The surface this binder covers on its target, a DUF726 domain-containing protein from Nitrososphaerota, has two parts: a helix near the N terminus, and a later helical stretch with the loop that follows it.

Target: MGHSLGAQVILSTVELLAKNSENNGIIESVHLFGASIPANSLSPKIHGNKFQKIVNKKIMNYYSPYDDVLKAAHDEKWVDSPIGYRGALGTACKKYHQKQVRPQNHRFASYAKTIKSFP

Starting binder: GLTNVYALTFIAYVEKIPEDGDAFADEVKKDLVDEGDVDPEDIDVEYKKSKKYGLNFLVVSLSGSLSPEQRLRIIANLVVMMMRLS

Structure prediction before any mutation:
């Protein structure tokens, strides 16, 4: 599971795993919560093709335009708009799915409350 | 080293506000450099305040000369540091 900055750890891990095709399918699924990686990160030509190979089932992005931390990051423009703010910009790889949620705040526990079960 | 690749820039949300944000950023940089065993010039850490939202962040930039393994180690170390502070 990748919450906030933890999504960047998952991204970097997938990049390393993708160096060796023996690692294809080694991650069952990825779940992102309030993820701060760029909104285009799952585009096929950026990282999407690597995720497609390494992840067996799906990548699920639980995003929220109501998350003030992500809204601030988006508005201040210190970094590219977070994928956890309004979901993916442009195309995304085939296994990528997203769902808008309304957590009370940026904390992982607040996101977890909005979700009955993880797919 | 791939000194001609793009620098990676990302944010870390600072939930517990430090007394001196710039000093906090300097300490985080020092810890990341020491634990990552990398050149200090490869990591930049800035403390930034969003006045509009009253929220505070570290903005972290990593040099393109860092290996993927070094980048992952540094990012993972930062996640652990930020979890301890929340």
């Amino acid at each position: 599971m990748g919450h906030s900055l933890g999504a960047q750890v998952i991204l970097s891990t997938v990049e390393l795993l993708a160096k060796n095709s023996e690692n294809n399918g080694i991650i069952e699924s990825v779940h992102l919560f309030g993820a701060s990686i760029p909104a285009n990160s799952l585009s096929p030509k950026i990282h999407g093709n690597k995720f497609q190979k390494i992840v067996n089932k799906k990548i699920m992005n639980y995003y929220s335009p109501y998350d003030d931390v992500l809204k601030a990051a988006h508005d201040e423009k210190w970094v590219d708009s977070p994928i956890g703010y309004r979901g993916a910009l442009g195309t995304a790889c085939k296994k990528y799915h997203q769902k808008q949620v309304r957590p009370q705040n940026h904390r992982f526990a607040s996101y977890a409350k909005t979700i009955k079960s993880f797919p | 080293g791939l000194t001609n690749v793009y620098a990676l820039t990302f944010i870390a949300y600072v939930e517990k506000i430090p007394e001196d944000g710039d000093a906090f950023a300097d300490e985080v940089k020092k810890d990341l450099v020491d634990e990552g065993d990398v050149d200090p010039e490869d990591i930049d850490v800035e403390y930034k305040k969003s006045k509009k939202y009253g929220l505070n962040f570290l903005v972290v930039s990593l040099s393109g000369s860092l290996s993927p393994e070094q980048r992952l180690r540094i990012i993972a170390n930062l996640v652990v540091m930020m979890m301890r502070l929340s």

The binder's second helix lies along target L5 to K19, while its three-stranded sheet and adjoining loops cover target D68 to V79. All structures and binding outcomes here are computed predictions, and none is measured in an assay. Each mutant is built on the running best, initially the starting binder.

We begin with E46K/Y53H/P68E. Binder E46 has no lasting contact, Y53 lies against target K71, A72 and D75 and hydrogen-bonds to D75, and P68 touches target L16. The substitutions leave a predicted binder of about equal strength, and are not kept. H53 reproduces the tyrosine's contacts, and K46 stays off the target. E68 still touches L16 but nears the like charge of target E15, and binder E69 loses its salt bridge to target K19.

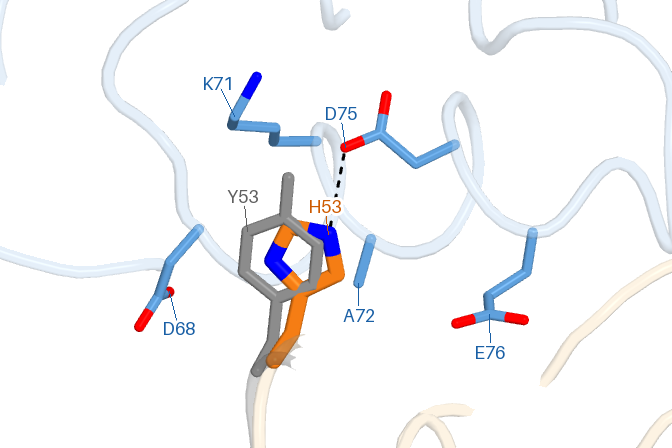
Y53H beside target K71, A72 and D75, with the old side chain gray, the new one orange and target residues blue. Throughout, dashed lines are the polar contacts of just the one model drawn; the discussion ignores those that don't recur across predictions.

In V59I/I75K, the binder's V59 starts against target W78, and its I75 against target Q8 and V9. Judged against the running best, the pair confers improved predicted binding, and it is carried forward. I59 stays on W78. K75 keeps the isoleucine's neighbors and adds hydrogen bonds to target S12 and to the side chain and backbone of Q8. Lysine plausibly suits this half-polar patch by offering both a hydrocarbon stem and an amine, though the substitutions are not tested separately.

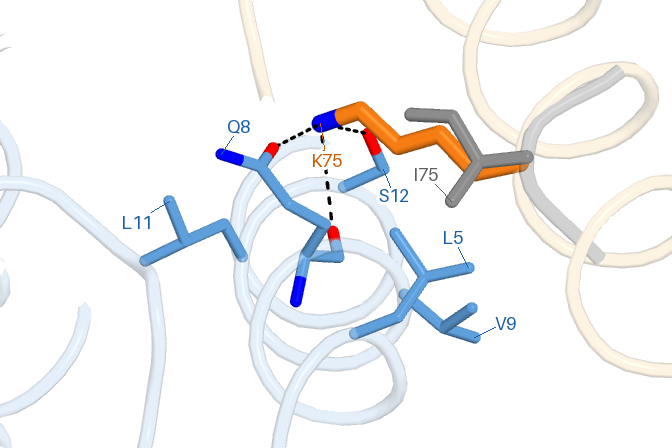
I75K beside target Q8, V9 and S12.

I11V/Y53F/F57G alters binder I11, which touches target S36 and V79; Y53, the partner of target D75; and F57, which covers target V69, A72 and W78. This mutant is predicted to bind far less tightly. V11 trades S36 for W78, F53 cannot hydrogen-bond to D75, and G57 only grazes W78. Losing an entire ring probably leaves a hollow, but any of these changes could contribute.

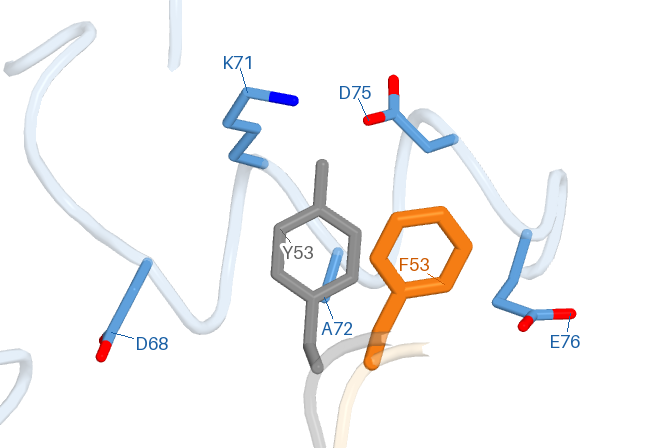
Y53F beside target K71, A72, D75 and E76.

K48R/P68E changes binder K48, on target W78, and P68, now against target E15, L16 and K19. The modelled association seems to hold, and the running best stands. R48 lies on the tryptophan as lysine does. E68 gains a hydrogen bond to target S12 but sits near target E15, which loses its salt bridge to binder R71. Gain and loss may cancel.

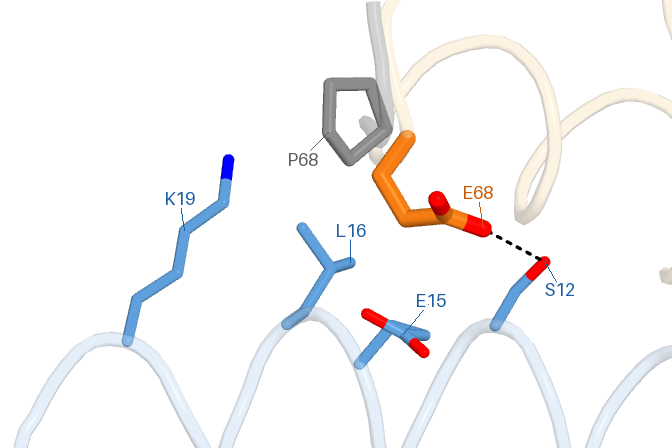
P68E among target S12, E15, L16 and K19.

In L8K/K49E/Y53H, binder L8 and K49 only brush target Q8 and W78, respectively, while Y53 bonds to target D75. The combination leaves an about equally good binder in the prediction, and is set aside. K8 has no persistent contact, E49 remains marginal, and H53 keeps the hydrogen bond. Positions 8 and 49 are probably peripheral enough to tolerate these charges.

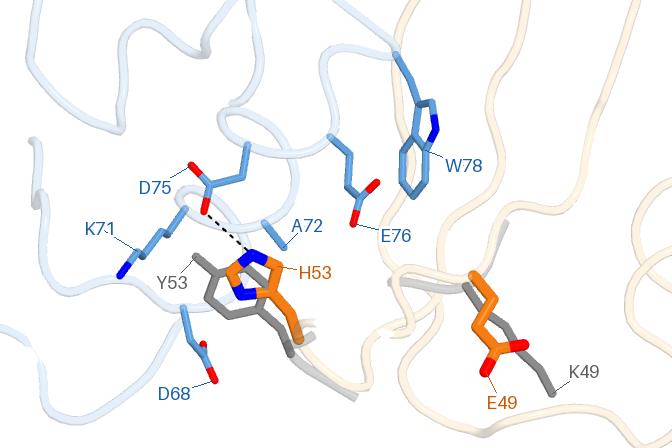
Y53H and K49E near target D75, E76 and W78.

A12E/Y13L/Y53F replaces binder A12, which skims target L5, Y13, which rests on target V69, and Y53 again. Against the running best, it confers greatly diminished predicted binding. E12 presses on L5, L13 retains V69, and F53 keeps its neighbors without the hydrogen bond to target D75. That missing bond is one suspect, and a carboxylate against a leucine is another.

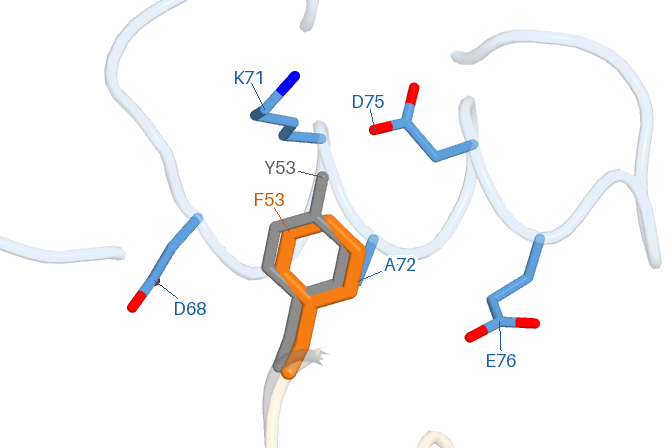
Y53F beside target K71, A72 and D75.

F10W/E69H/K75F involves binder F10, on target L5 and Q8; E69, on target L16 and paired with K19; and K75, bonded to target Q8 and S12. The mutant is expected to bind much less tightly. W10 hydrogen-bonds to Q8 but leaves L5, H69 loses the salt bridge, and F75 merely touches Q8. The new bond apparently cannot make up for the polar and hydrophobic contacts given away.

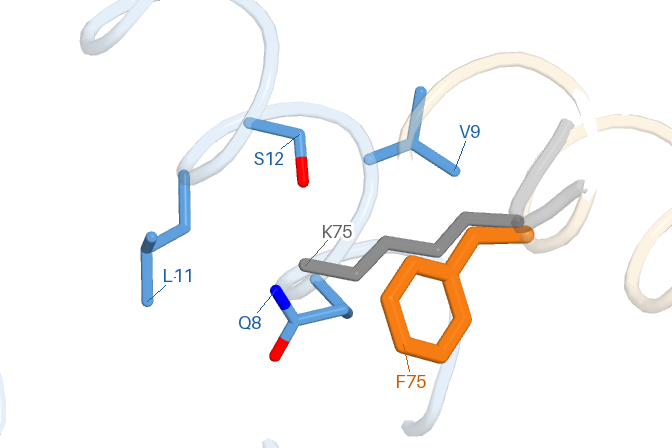
K75F beside target Q8, V9 and S12.

I11L/A12Q changes neighbors on the binder's first strand, where I11 meets target S36 and V79, and A12 is just within reach of target L5. The computed association deteriorates sharply. L11 keeps V79 but exchanges S36 for target A73, and Q12 lies against L5. Isoleucine's particular shape may matter, or position 12 may have little room for a long polar side chain.

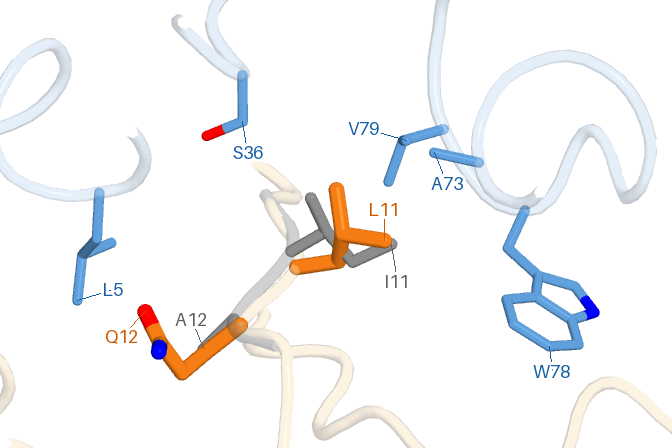
I11L and A12Q near target L5, S36, A73 and V79.

F10N/F57V removes the binder rings that cover target L5 and Q8 on one side, and target V69, A72 and W78 on the other. It leaves a far weaker predicted binder. N10 makes no sustained contact, V57 reaches only W78, and nearby binder residues shift partners. The smaller side chains presumably leave hydrophobic surface uncovered.

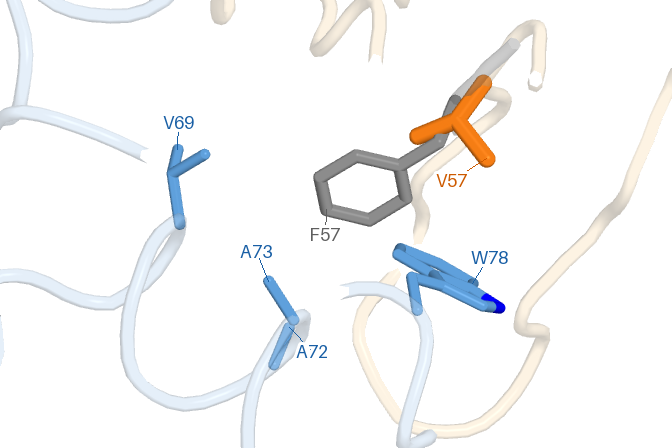
F57V near target V69, A72 and W78.

In I59S/E69D/R71Y, binder I59 starts on target W78, while E69 and R71 form salt bridges to target K19 and E15. Compared with the running best, the mutant shows severely diminished predicted binding. It cannot be placed reliably on the target, so its contacts are unknown. On chemical grounds, serine offers tryptophan little surface, aspartate has a shorter reach, and tyrosine lacks arginine's charge.

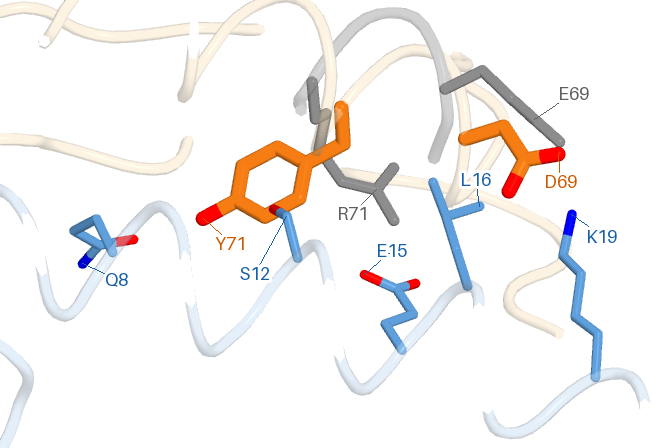
E69D and R71Y, laid onto the earlier design's pose, near target E15, L16 and K19.

K48W/K52E takes binder K48, on target W78, and K52, now in only fleeting contact with target D75. This mutant may well bind far less tightly, by the prediction. W48 touches target E76 and W78, E52 sits close to E76, and the salt bridge from binder R71 to target E15 disappears. Replacing lysines with a bulky ring and an acid probably suits this acidic edge poorly.

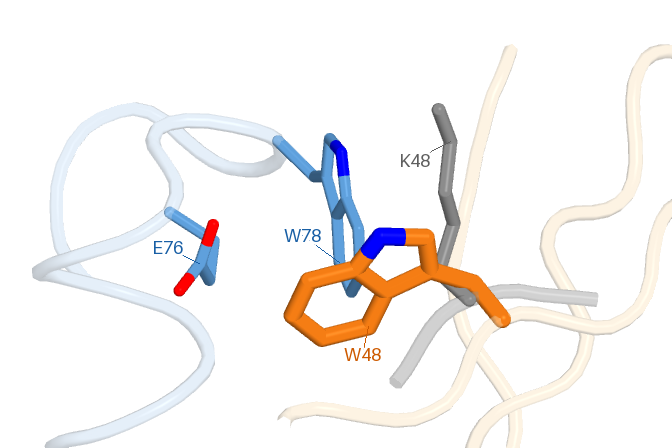
K48W beside target E76 and W78.

Y53H/P68E/L85N revisits binder Y53, at target D75, and P68, at target E15, L16 and K19, and adds L85, which has no regular target contact. The predicted association improves, and this becomes the running best. H53 preserves the hydrogen bond to D75. E68 bonds to target S12 and binder L72 regains target V9, although binder R71 loses its salt bridge. N85 stays off the target. Y53H and P68E have already appeared in neutral mutants with these contacts, so the contacts do not explain the gain, and L85N is never tested alone.

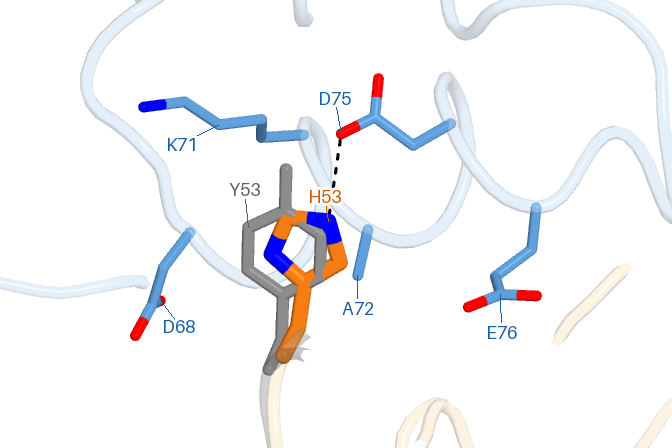
Y53H beside target K71, A72 and D75.

I11V/M82A shortens binder I11, on target S36 and V79, and M82, at the fringe of target L5. The result is a much weaker binder in the model. V11 holds only V79, and A82 loses touch with the target. Every replacement at position 11 gives up S36, which suggests that isoleucine fits best, although each comes with other substitutions.

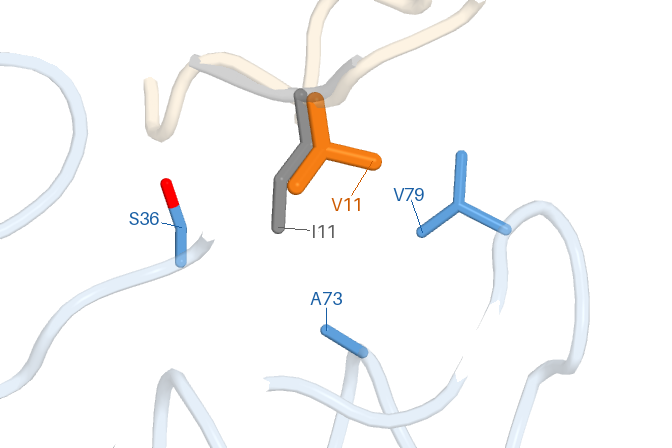
I11V near target S36, A73 and V79.

F10Y/L78V changes binder F10 and L78, which both lie against target L5, with F10 also touching Q8. Judged against the running best, it confers greatly reduced predicted binding. No dependable binding arrangement emerges. A hydroxyl may be hard to accommodate here, and valine is both shorter than leucine and less suited to a helix.

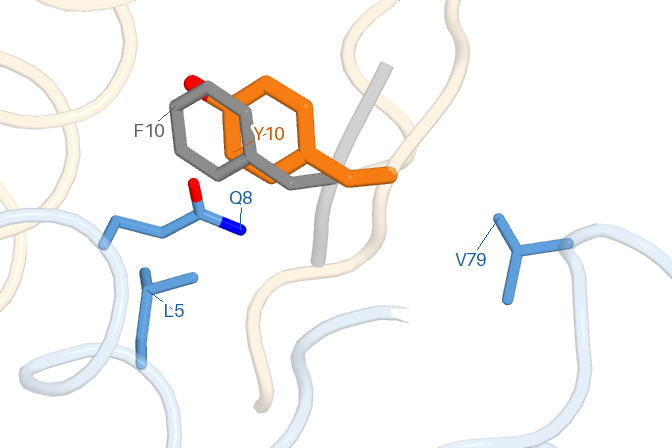
F10Y near target L5, Q8 and V79.

In D37N/A76V, binder D37 lies in a loop without lasting target contact, and A76 just reaches target V9. The mutant is predicted to bind about as tightly as the running best, and is not adopted. N37 remains uninvolved, while V76 makes fuller contact with V9. There seems to be room for valine, but little to gain from it.

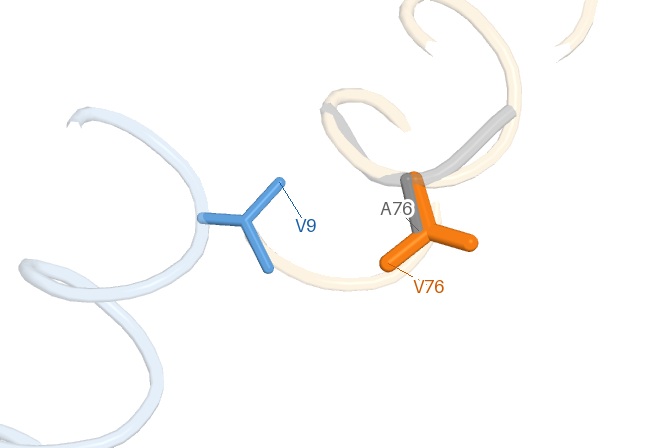
A76V beside target V9.

K48E/L78Q alters binder K48, on target W78, and L78, on target L5. The modelled association deteriorates badly, and the binder's position on the target becomes uncertain. Plausibly, glutamate is unwelcome near target E76, and glutamine's amide is a poor partner for L5.

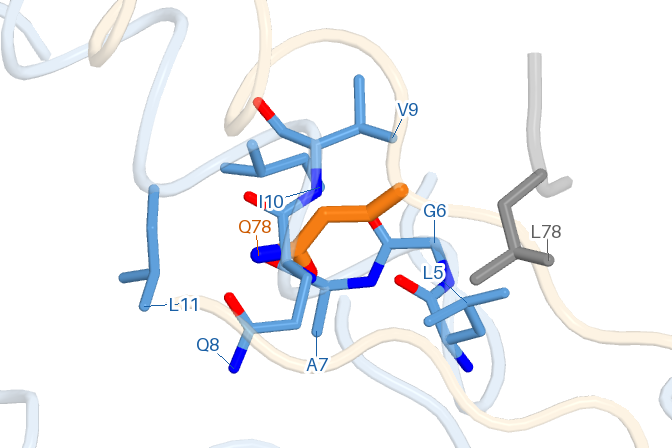
L78Q, laid onto the earlier design's pose, near target L5, Q8 and V9.

F10Y/K48Y/V79P replaces binder F10 and V79, both against target L5, and K48, against target W78. These substitutions leave a far weaker predicted binder, with no trustworthy placement to inspect. Proline probably distorts the second helix, but F10Y and an aromatic residue at 48 have each appeared in poor mutants already.

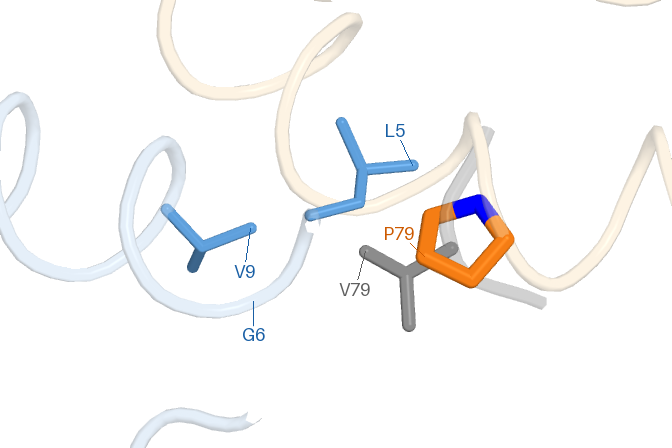
V79P, laid onto the earlier design's pose, near target L5, G6 and V9.

E68A/L78E changes binder E68, which bonds to target S12 and touches E15 and L16, and L78, on target L5. Against the running best, it confers strongly diminished predicted binding, and the complex is too uncertain to read. Alanine cannot make the S12 bond, but neither can the proline that serves earlier, so a charge against L5 seems the likelier cause.

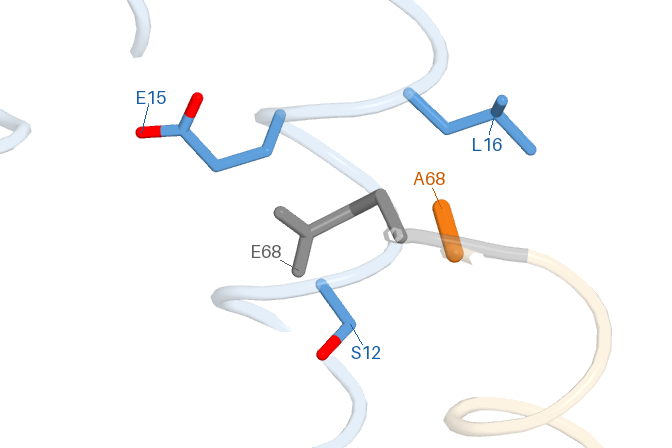
E68A near target S12, E15 and L16.

The overall best is the Y53H/P68E/L85N mutant, which also carries V59I/I75K. It is predicted to bind far better than the starting design, with a confidently modelled interface.

Final binder: GLTNVYALTFIAYVEKIPEDGDAFADEVKKDLVDEGDVDPEDIDVEYKKSKKHGLNFLIVSLSGSLSEEQRLRIKANLVVMMMRNS

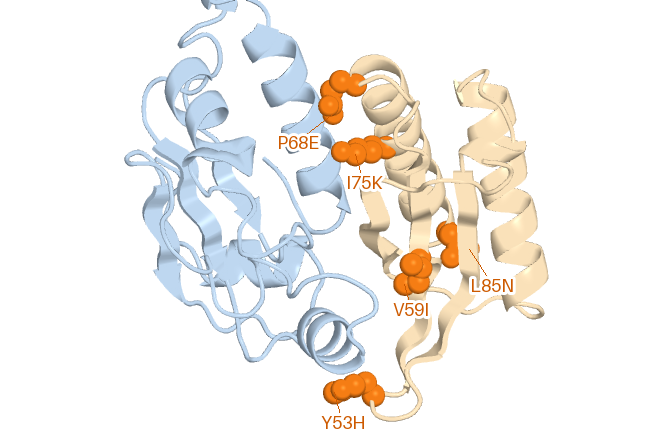
The final complex, with the target pale blue, the binder pale orange and side chains that differ from the start as orange spheres.

The predictions favor hydrophobic cover on both parts of this surface, bearing in mind that every mutant combines substitutions. Target L5 is best met by binder F10, L78 and V79. Target V69, A72 and W78 are covered by the binder's F57 ring, helped by Y13, L55 and I59, and target S36 and V79 by binder I11.

Around these patches, the predictions favor well-placed polar groups: lysine at binder 75 for target Q8 and S12, histidine or tyrosine at 53 for target D75, glutamate at 69 for target K19, and lysine or arginine at 48, over target W78 and near E76. Glutamate at binder 68 can reach target S12 despite the nearby acid. They disfavor shrinking the hydrophobic anchors, putting polar or charged groups against target L5, bringing acids toward target E76, removing the hydrogen-bond donors at binder 53 or 75, and placing proline deep within the binder's second helix.